Mutating an antibody against EthD

The target is the ethyl tert-butyl ether degradation protein EthD, from Actinomycetes.

EthD sequence: MTKLVVLYGNPTHPTEFDDYFIKTHLPLVERMPRVRGVDHGHVRSLDGSAPPYFLSVQVVFDSLDDLEAATASAEGQAAAADVANFATGGATIFVQDASPKGTTR

Starting antibody Fv, with VH and VL each numbered sequentially: VH: EVKLVESGEGLVKPGGSLKLSCAASGFTMSSFEMSWVRQTPEKRLDWVAYISMRGSVKYYADTVKGRFTISRDNARNTLYLQMSSLKSEDTAMYYCTRRAFFSISEEDNVWGTGTTVTVSS VL: DIVMTQSQKFMSTSVGDRVSVTCKASQNVELLVAWYQQKSGQSPKVVIYSGTKRASGVPDRFTGSGSGTDFTLTISNVQSEDLAEYFCHQRLQFPYTFGGGTKLEIK

This is the structural model for those sequences.
């Protein structure tokens, strides 16, 4: 399985961020073709200090080909555009490749 | 330094063929989506074709569908545009472009220097 | 296809002025609009992306505004080096389309 990973930086208004993400952004992400699931969660530092990120999101696909089809689609482009509407702390985005141990791509 | 350099310029008759190349340097091309964009003599910018990081998804402008083929050789860090059945309307400066995956940051967007295709009798 | 319309083909201004280049999309494109600057003899260069975000190295006098269908690139305190053609561009859906361009002339 291949994941699109999004790490959101700390927003200026965390409650507004959470409301928008759940009610508006997450449904757009779930409309992307070939999505197997979307995992998300707030983060915290192990030592209790302020963490470098606010929310971690993983969009799960069966393969890199499926991830590419999803991101190239109209739905994928709309989800990308919507990030500007709520991500006041920025977003770091990358692909997590399938584990070689699993031999799944 | 990140660079994109197009080549394959030519003067071609209508109905002819031409293959453009785009050499990428300073980065690993397989991490990027790629496109061709052309600028007509009237300065209009037209997107031509798109190819995903691994080449599994390709899109074409309606005006070039069936005549142009985008491809990539990631091992050689090179993008291609095979053009056939060329028309006078295809006369333009052709740019290759790269785009960051999922297109959130324009800081990773790079345009090449361009190569000229002229289609005339 | 989404048509991007720049109704102003030419604009003439003086150094120090404030100018606004407008662009209208034929349908809602949300914030997926970029503005490109092209100086004579050069390839296009992005100055604004995601509707409002300034690209790296672009002076603070460039600002992007708007959402949905109406977009504006504003250049405050215009400088002589801002002489260029400016294009809006949408990336909501294929085919990704450009506006017809607005040529800014400095007197």
């Amino acid at each position: 399985m291949t994941k699109l990973v999004v790490l959101y930086g700390n927003p200026t208004h965390p409650t507004e961020f959470d409301d928008y993400f759940i009610k508006t952004h997450l449904p757009l992400v779930e409309r992307m073709p070939r999505v197997r699931g979307v995992d998300h969660g707030h983060v915290r530092s192990l030592d209790g200090s302020a963490p470098p990120y606010f929310l971690s999101v993983q969009v799960v696909f069966d393969s890199l080909d499926d991830l590419e089809a999803a991101t190239a689609s109209a739905e994928g482009q709309a989800a990308a555009a919507d990030v500007a509407n709520f991500a006041t702390g920025g977003a770091t985005i990358f692909v997590q490749d399938a584990s070689p141990k699993g031999t799944t791509r | 330094e990140v660079k994109l350099v197009e080549s394959g310029e030519g003067l071609v008759k209508p109905g002819g063929s031409l293959k453009l190349s785009c050499a990428a340097s300073g980065f690993t091309m397989s991490s990027f989506e790629m496109s061709w964009v052309r600028q007509t003599p009237e300065k209009r910018l037209d997107w031509v074709a798109y190819i995903s990081m691994r080449g599994s998804v390709k899109y074409y402008a309606d005006t070039v569908k069936g005549r142009f083929t985008i491809s990539r050789d990631n091992a050689r860090n090179t993008l291609y545009l095979q053009m056939s059945s060329l028309k006078s309307e295809d006369t333009a400066m052709y740019y290759c472009t790269r785009r960051a995956f999922f297109s959130i940051s324009e800081e990773d967007n790079v345009w090449g220097t361009g190569t000229t295709v002229t289609v005339s009798s | 296809d989404i048509v991007m319309t720049q109704s102003q083909k030419f604009m003439s201004t003086s150094v120090g002025d404030r100018v606004s280049v407008t662009c209208k999309a034929s349908q809602n494109v949300e914030l997926l609009v970029a503005w490109y600057q092209q100086k004579s003899g050069q390839s296009p260069k992005v100055v604004i992306y995601s509707g409002t975000k300034r690209a790296s190295g672009v002076p603070d006098r460039f600002t992007g505004s708007g959402s949905g269908t109406d977009f504006t690139l504003t250049i405050s305190n215009v400088q002589s080096e801002d002489l260029a053609e400016y294009f809006c561009h949408q990336r909501l859906q294929f085919p990704y389309t450009f506006g017809g361009g607005t040529k800014l002339e400095i007197k």

All structures and binding changes here come from computer prediction, not from lab measurement.

What do VH E33D and VL S50Q do together? Result: the mutant is predicted to bind worse. VH E33 just reaches EthD T71, and the shorter aspartate makes no lasting contact. The VL glutamine brushes EthD A81 as well as A84. Elsewhere, VH V57 gains contact with EthD E68, but VH M53 loses its backbone hydrogen bond to that residue. Either mutation could be responsible, and the starting design remains the template for the next mutant.

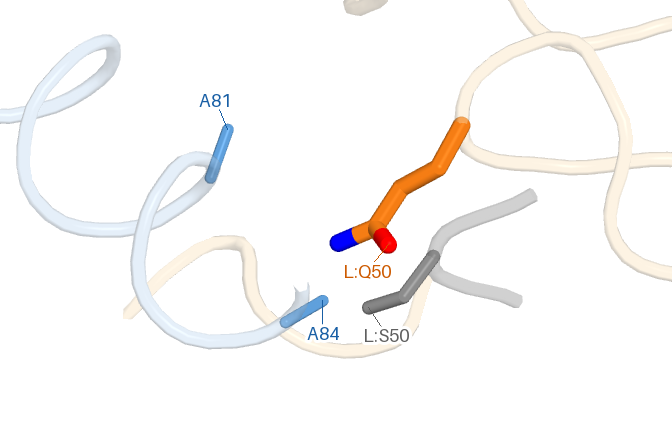
VL S50Q beside EthD A81 and A84, with the old side chain in gray, the new one in orange and target residues in blue. The close-ups each come from a single predicted structure, whose polar contacts are dashed; the text counts only contacts that most of the models share.

What about VH F102I with VL L92Y? Result: the pair is expected to help. In CDR-H3, the phenylalanine lies against EthD L4, A80 and I93, while isoleucine trades L4 for V83. A smaller, branched side chain may fit better on this hydrophobic patch, where helix meets strand. In CDR-L3, the tyrosine only swaps light contact with EthD A74 and Q77 for light contact with A78. Both mutations enter the template.

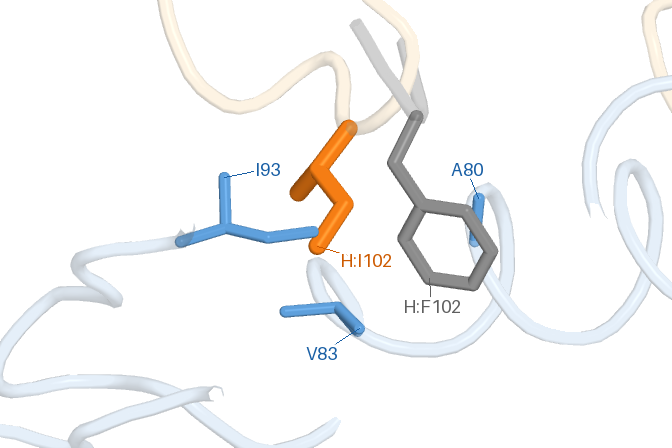
VH F102I with EthD A80, V83 and I93, the old binder laid onto the new pose.

Does VH S56T, in CDR-H2, make a difference? Result: predicted binding is about the same. Threonine keeps the hydroxyl group and, like serine, hydrogen bonds to EthD E68 through both side chain and backbone. It also rests against that glutamate, to no evident benefit. The template keeps serine.

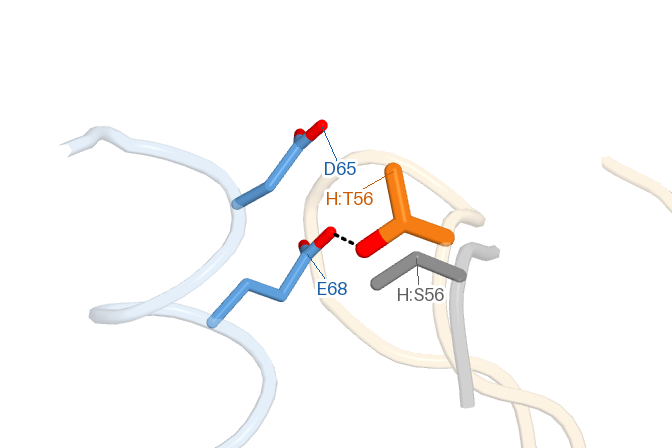
VH S56T next to EthD D65 and E68.

How does VL Y96H fare? Result: the predicted effect is neutral. This CDR-L3 tyrosine leans on EthD Q77 and hydrogen bonds to it, whereas the shorter histidine only grazes it. The bond therefore seems to contribute little, perhaps because water can satisfy the same polar groups. The template is unchanged.

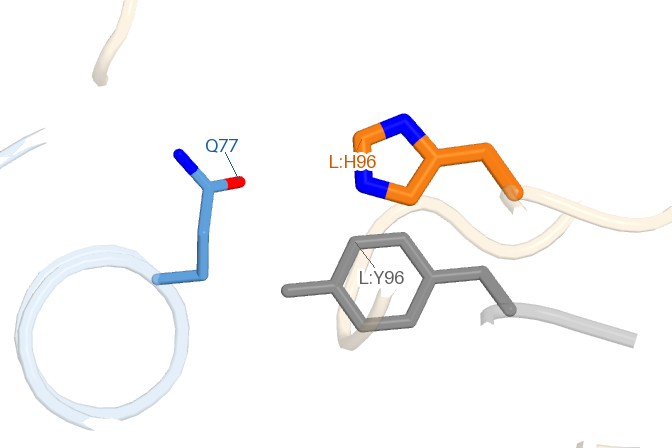
VL Y96H and EthD Q77.

What happens with VH S52R and VH Y59N, both in CDR-H2? Result: they are expected to hurt badly. In the template, the small VH S52 sits against EthD E68, and VH Y59 covers EthD A72 and hydrogen bonds to its backbone. The mutant cannot be placed reliably on the target, so its contacts are unknown. Arginine may be too bulky here despite its complementary charge, and asparagine may lack the tyrosine's reach. Neither is kept.

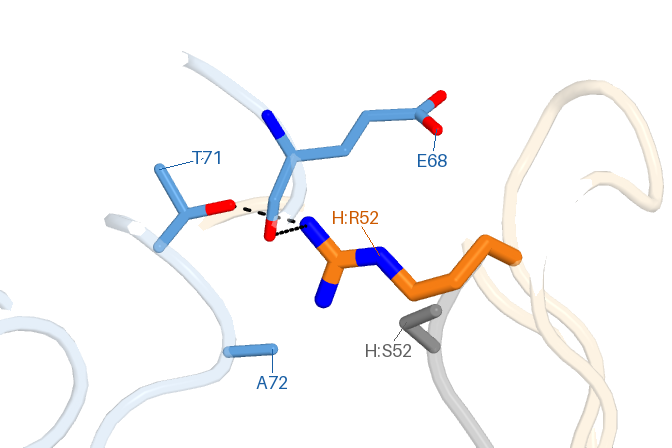
VH S52R with EthD E68, T71 and A72.

What if VH I102F restores the original phenylalanine? Result: the predicted effect is negative. The ring meets EthD L4, T71, A80 and I93, giving up V83. Its neighbor VH F101 gains EthD L4 but loses G76 and A80, and VH E33 loses a hydrogen bond to EthD Q77, although VH V57 picks up EthD A69. Adjacent rings may crowd each other on this patch. Because VL Y92 stays in place, this mutant isolates a preference for isoleucine, which the template retains.

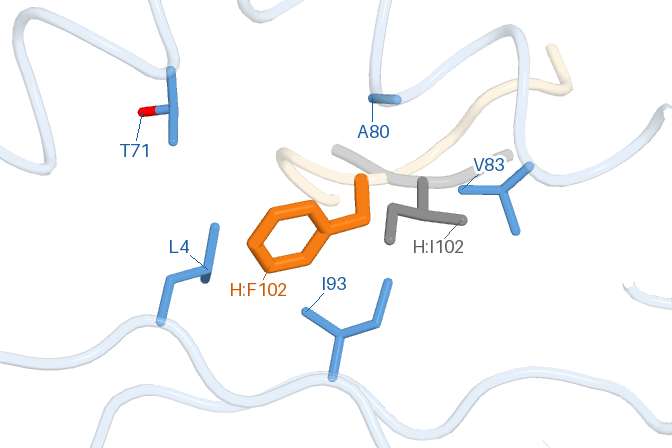
VH I102F among EthD L4, T71, A80, V83 and I93.

What do VL L31A and VL L32Y do in CDR-L1? Result: the mutant is predicted to bind about as well as the template. Alanine gives up a faint contact with EthD N85, and tyrosine rests on EthD A81 as the leucine does. This edge of the interface appears tolerant of both changes, but neither is carried forward.

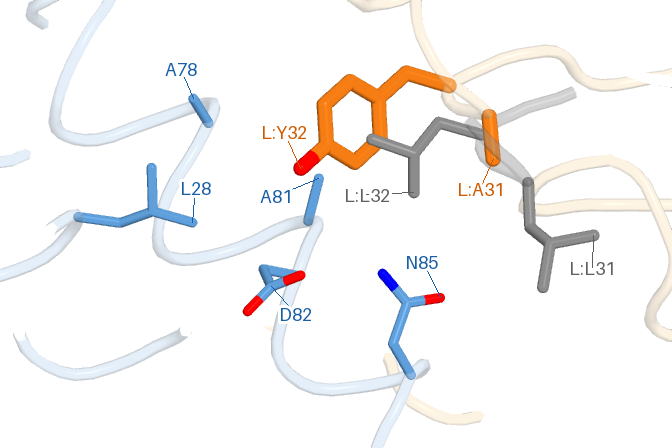
VL L31A and VL L32Y with EthD L28, A78, A81, D82 and N85.

How about VH E33S with VH F101D? Result: the predicted effect is strongly negative. In the template, VH E33 hydrogen bonds to EthD Q77, and VH F101 nestles among EthD T71, G76, A80 and I93. No trustworthy binding arrangement emerges for the mutant. A likely cause is the aspartate, since burying a charge on a largely nonpolar surface is costly, though the serine may contribute. Both are dropped.

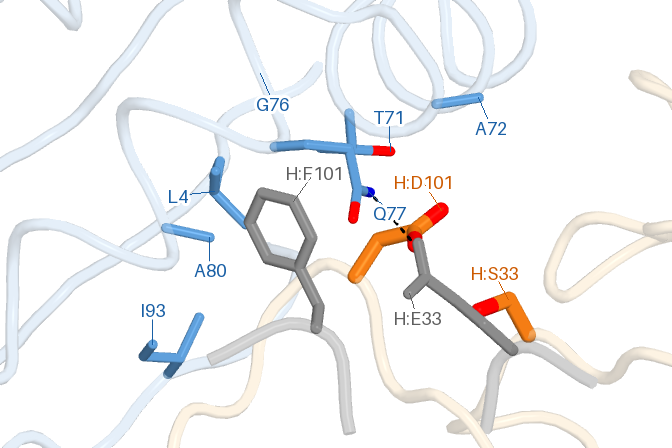
VH F101D and VH E33S with EthD L4, T71, A72, G76, Q77, A80 and I93.

And VH E33Q with VH R54F? Result: this mutant is predicted to bind better. Phenylalanine gives up the arginine's salt bridge to EthD D65, yet still lies against L64 and E68 and keeps the backbone hydrogen bond to E68. Glutamine only skims EthD T71 and Q77, losing the glutamate's bond to Q77.

The surroundings shift too. VH G55 gains a backbone hydrogen bond to EthD E68, VH V57 settles against the same residue, and VL K53 meets EthD A84. Meanwhile, VH Y59 leaves EthD A72, and VL Y96 loses its bond to EthD Q77. A closer wrap of CDR-H2 around the target's glutamate may outweigh these losses, but the credit cannot be divided between the mutations. Both join the template.

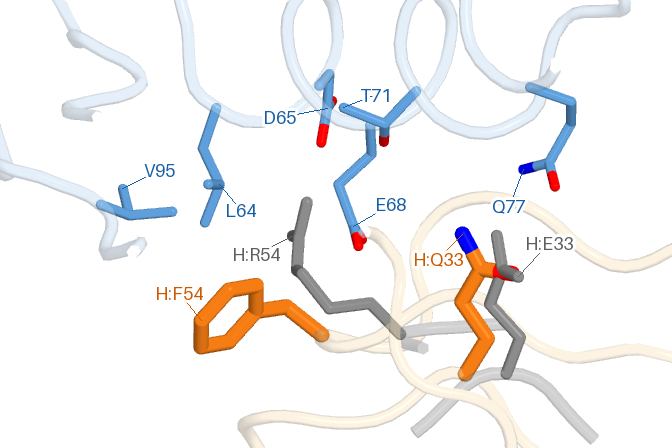
VH R54F and VH E33Q with EthD L64, D65, E68, T71, Q77 and V95.

What does VH S52D do on its own? Result: it is predicted to bind far worse. The serine touches EthD E68 and hydrogen bonds to it. Aspartate would put a negative charge beside that glutamate, so repulsion is plausible, although the modelled complex is too uncertain to show it. Together with the earlier arginine mutant, this suggests a tight spot suited to a small, neutral hydrogen bond donor. Serine stays.

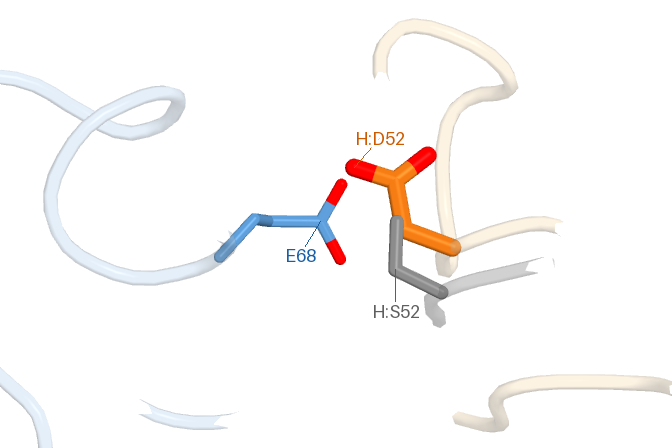
VH S52D beside EthD E68, the mutant laid onto the template's pose.

What comes of VH R99G plus VL L32G? Result: the combination is expected to hurt. VH R99, in CDR-H3, hydrogen bonds to EthD Q77, and VL L32 lightly touches EthD A78 and A81. Neither glycine holds a contact, and VH G55 also loses its bond to EthD E68. VL Y92 gains contact with EthD A78 and VL Y96 bonds to EthD Q77 again, apparently without making up the difference. Glycine may also loosen the loops. The template stands.

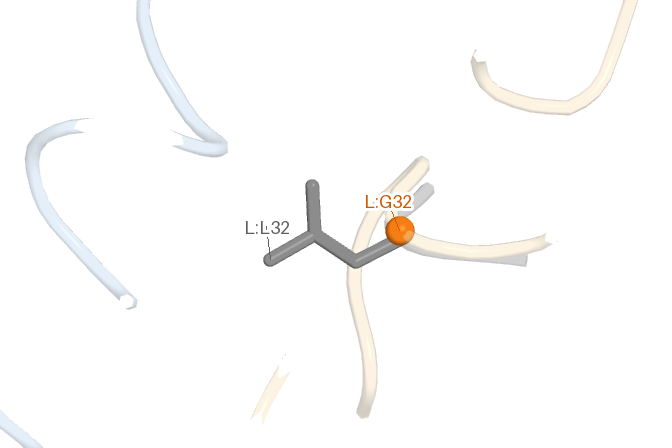
VL L32G, the old binder laid onto the new pose, with no EthD residue near enough to draw.

Does VL Y96L change anything? Result: it is expected neither to help nor to hurt. In this template the tyrosine only brushes EthD Q77, and leucine has no stable contact at all. As with histidine earlier, the position seems to carry little of the interface. Tyrosine remains.

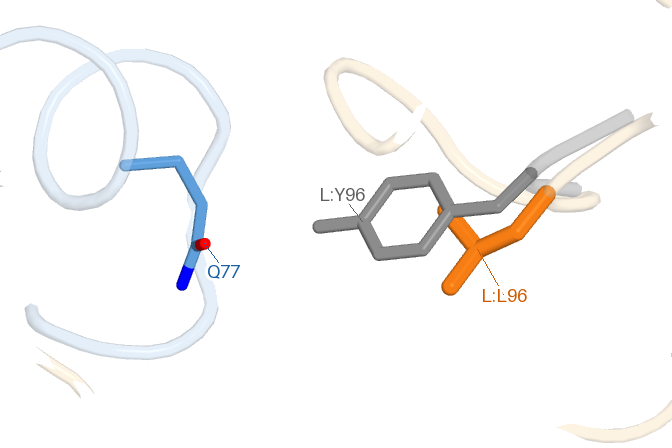
VL Y96L and EthD Q77.

What is the effect of VH M53H with VH F101S? Result: the mutant is predicted to bind much worse. In the template, VH M53 makes a backbone hydrogen bond to EthD E68, and VH F101 spans EthD L4, T71, G76, A80 and I93. The mutant's position on the target is too uncertain to read contacts from. Serine is probably too small and polar to cover that patch. This is the second large drop with a polar replacement for VH F101, though each comes with another mutation that may share the blame. The template stays as it is.

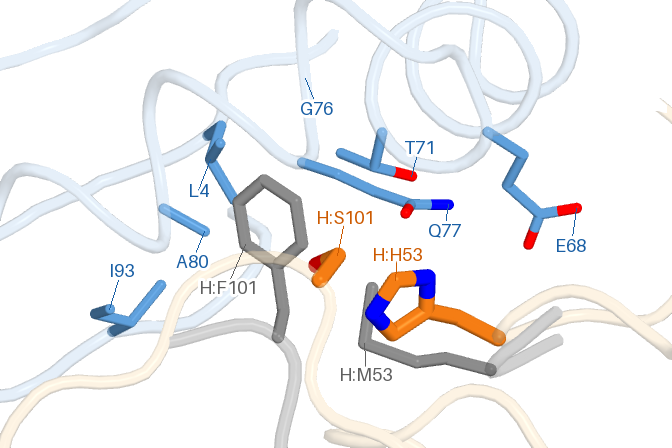
VH F101S and VH M53H with EthD L4, E68, T71, G76, Q77, A80 and I93.

What about VH S56T again, now with VL Q93K? Result: the predicted effect is positive. Threonine preserves the hydrogen bonds to EthD E68 and adds packing against D65 and E68. In CDR-L3, lysine just reaches EthD A74, where glutamine has no lasting contact. VL Y92 also settles on EthD A74, and VH V57 moves from EthD A72 to A69. The earlier neutral result for VH S56T points toward the lysine or the combination, but the template has changed since then, so this is uncertain. Both are kept.

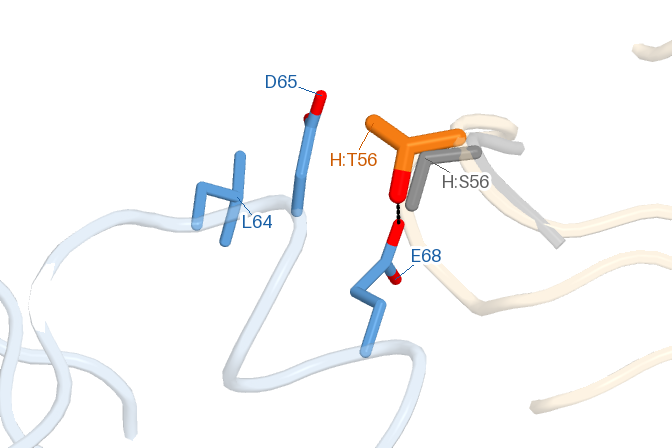
VH S56T with EthD L64, D65 and E68.

How do VH F101W and VL L32G fare together? Result: the mutant is predicted to bind worse. Tryptophan keeps the phenylalanine's contacts with EthD L4, T71, G76 and A80, exchanges I93 for M32, and hydrogen bonds to the backbone of T71 and G76. Glycine loses the leucine's hold on EthD Q77 and A78. Elsewhere, VL S50 meets EthD A81 and VL Y96 bonds to EthD Q77. New contacts, then, do not guarantee better predicted binding. Both mutants containing VL L32G fall behind, which casts suspicion on the glycine without isolating it. Neither mutation is adopted.

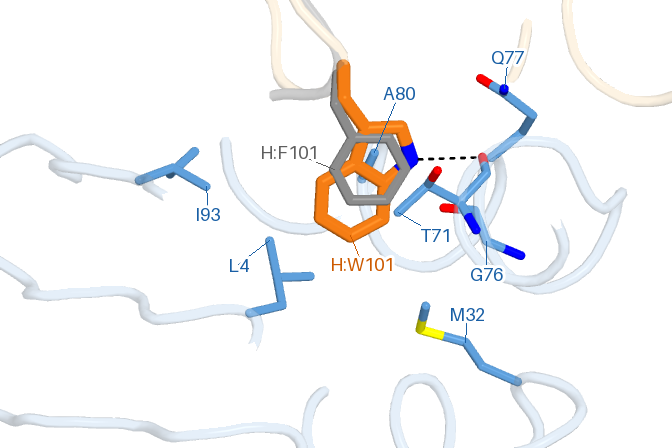
VH F101W among EthD L4, M32, T71, G76, Q77, A80 and I93.

What does VL F94L do in CDR-L3? Result: it is expected to help. The phenylalanine rests on EthD A72, which the smaller leucine only grazes. Next door, VL K93 now sits firmly against EthD A74, while VH V57 loses EthD A69. Less bulk may let the loop settle more comfortably, but the contacts do not clearly explain the gain. Leucine enters the template.

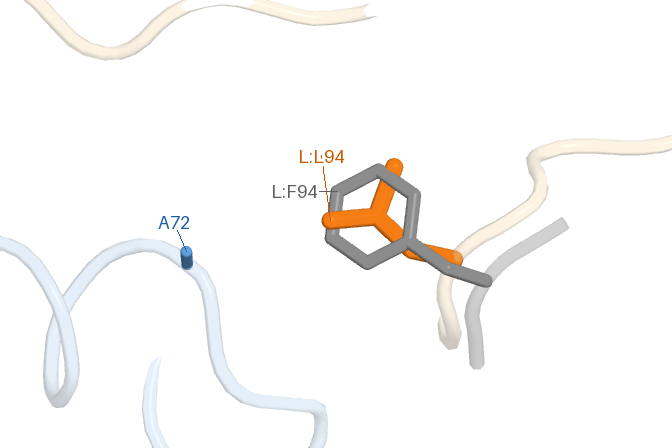
VL F94L beside EthD A72.

This last template is the best design overall and is predicted to bind far better than the start. It carries VH E33Q, R54F, S56T and F102I, along with VL L92Y, Q93K and F94L.

Final antibody Fv: VH: EVKLVESGEGLVKPGGSLKLSCAASGFTMSSFQMSWVRQTPEKRLDWVAYISMFGTVKYYADTVKGRFTISRDNARNTLYLQMSSLKSEDTAMYYCTRRAFISISEEDNVWGTGTTVTVSS VL: DIVMTQSQKFMSTSVGDRVSVTCKASQNVELLVAWYQQKSGQSPKVVIYSGTKRASGVPDRFTGSGSGTDFTLTISNVQSEDLAEYFCHQRYKLPYTFGGGTKLEIK

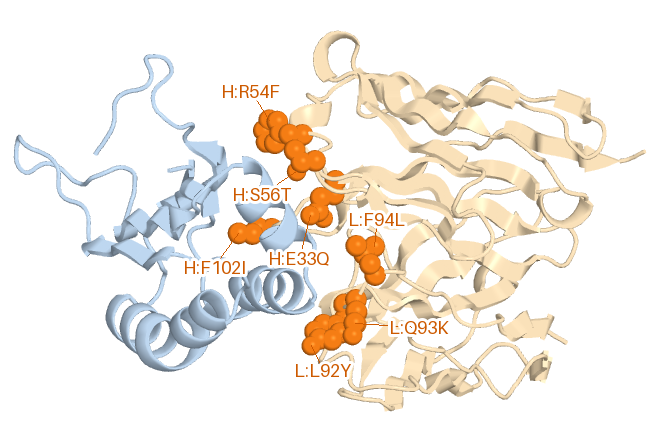
The whole final complex, with EthD in pale blue, the antibody in pale orange and the side chains that differ from the start as orange spheres.

So what does EthD want from a binder? The predictions favor two main anchors. One is CDR-H2 wrapped around EthD E68, with backbone hydrogen bonds from VH positions 53 to 56 and small hydroxyl side chains at VH 52 and 56. A phenylalanine at VH 54 can cover EthD L64, and the salt bridge to EthD D65 appears dispensable. The other anchor is CDR-H3 on the hydrophobic patch around EthD L4, A80, V83 and I93, where the favored pairing is phenylalanine at VH 101 and the smaller, branched isoleucine at VH 102.

Around these anchors, the best design has VH R99 hydrogen bonding to EthD Q77, VL L32 against EthD Q77, A78 and A81, and VL Y92 and K93 on EthD A74. The predictions prefer leucine to phenylalanine at VL 94 and are indifferent to the replacements tried at VL 96. They argue against aspartate at VH 52 and a second phenylalanine at VH 102. With less certainty, since these mutations come in pairs, they also disfavor arginine at VH 52, small polar or charged residues at VH 101, and glycine at VH 99 or VL 32.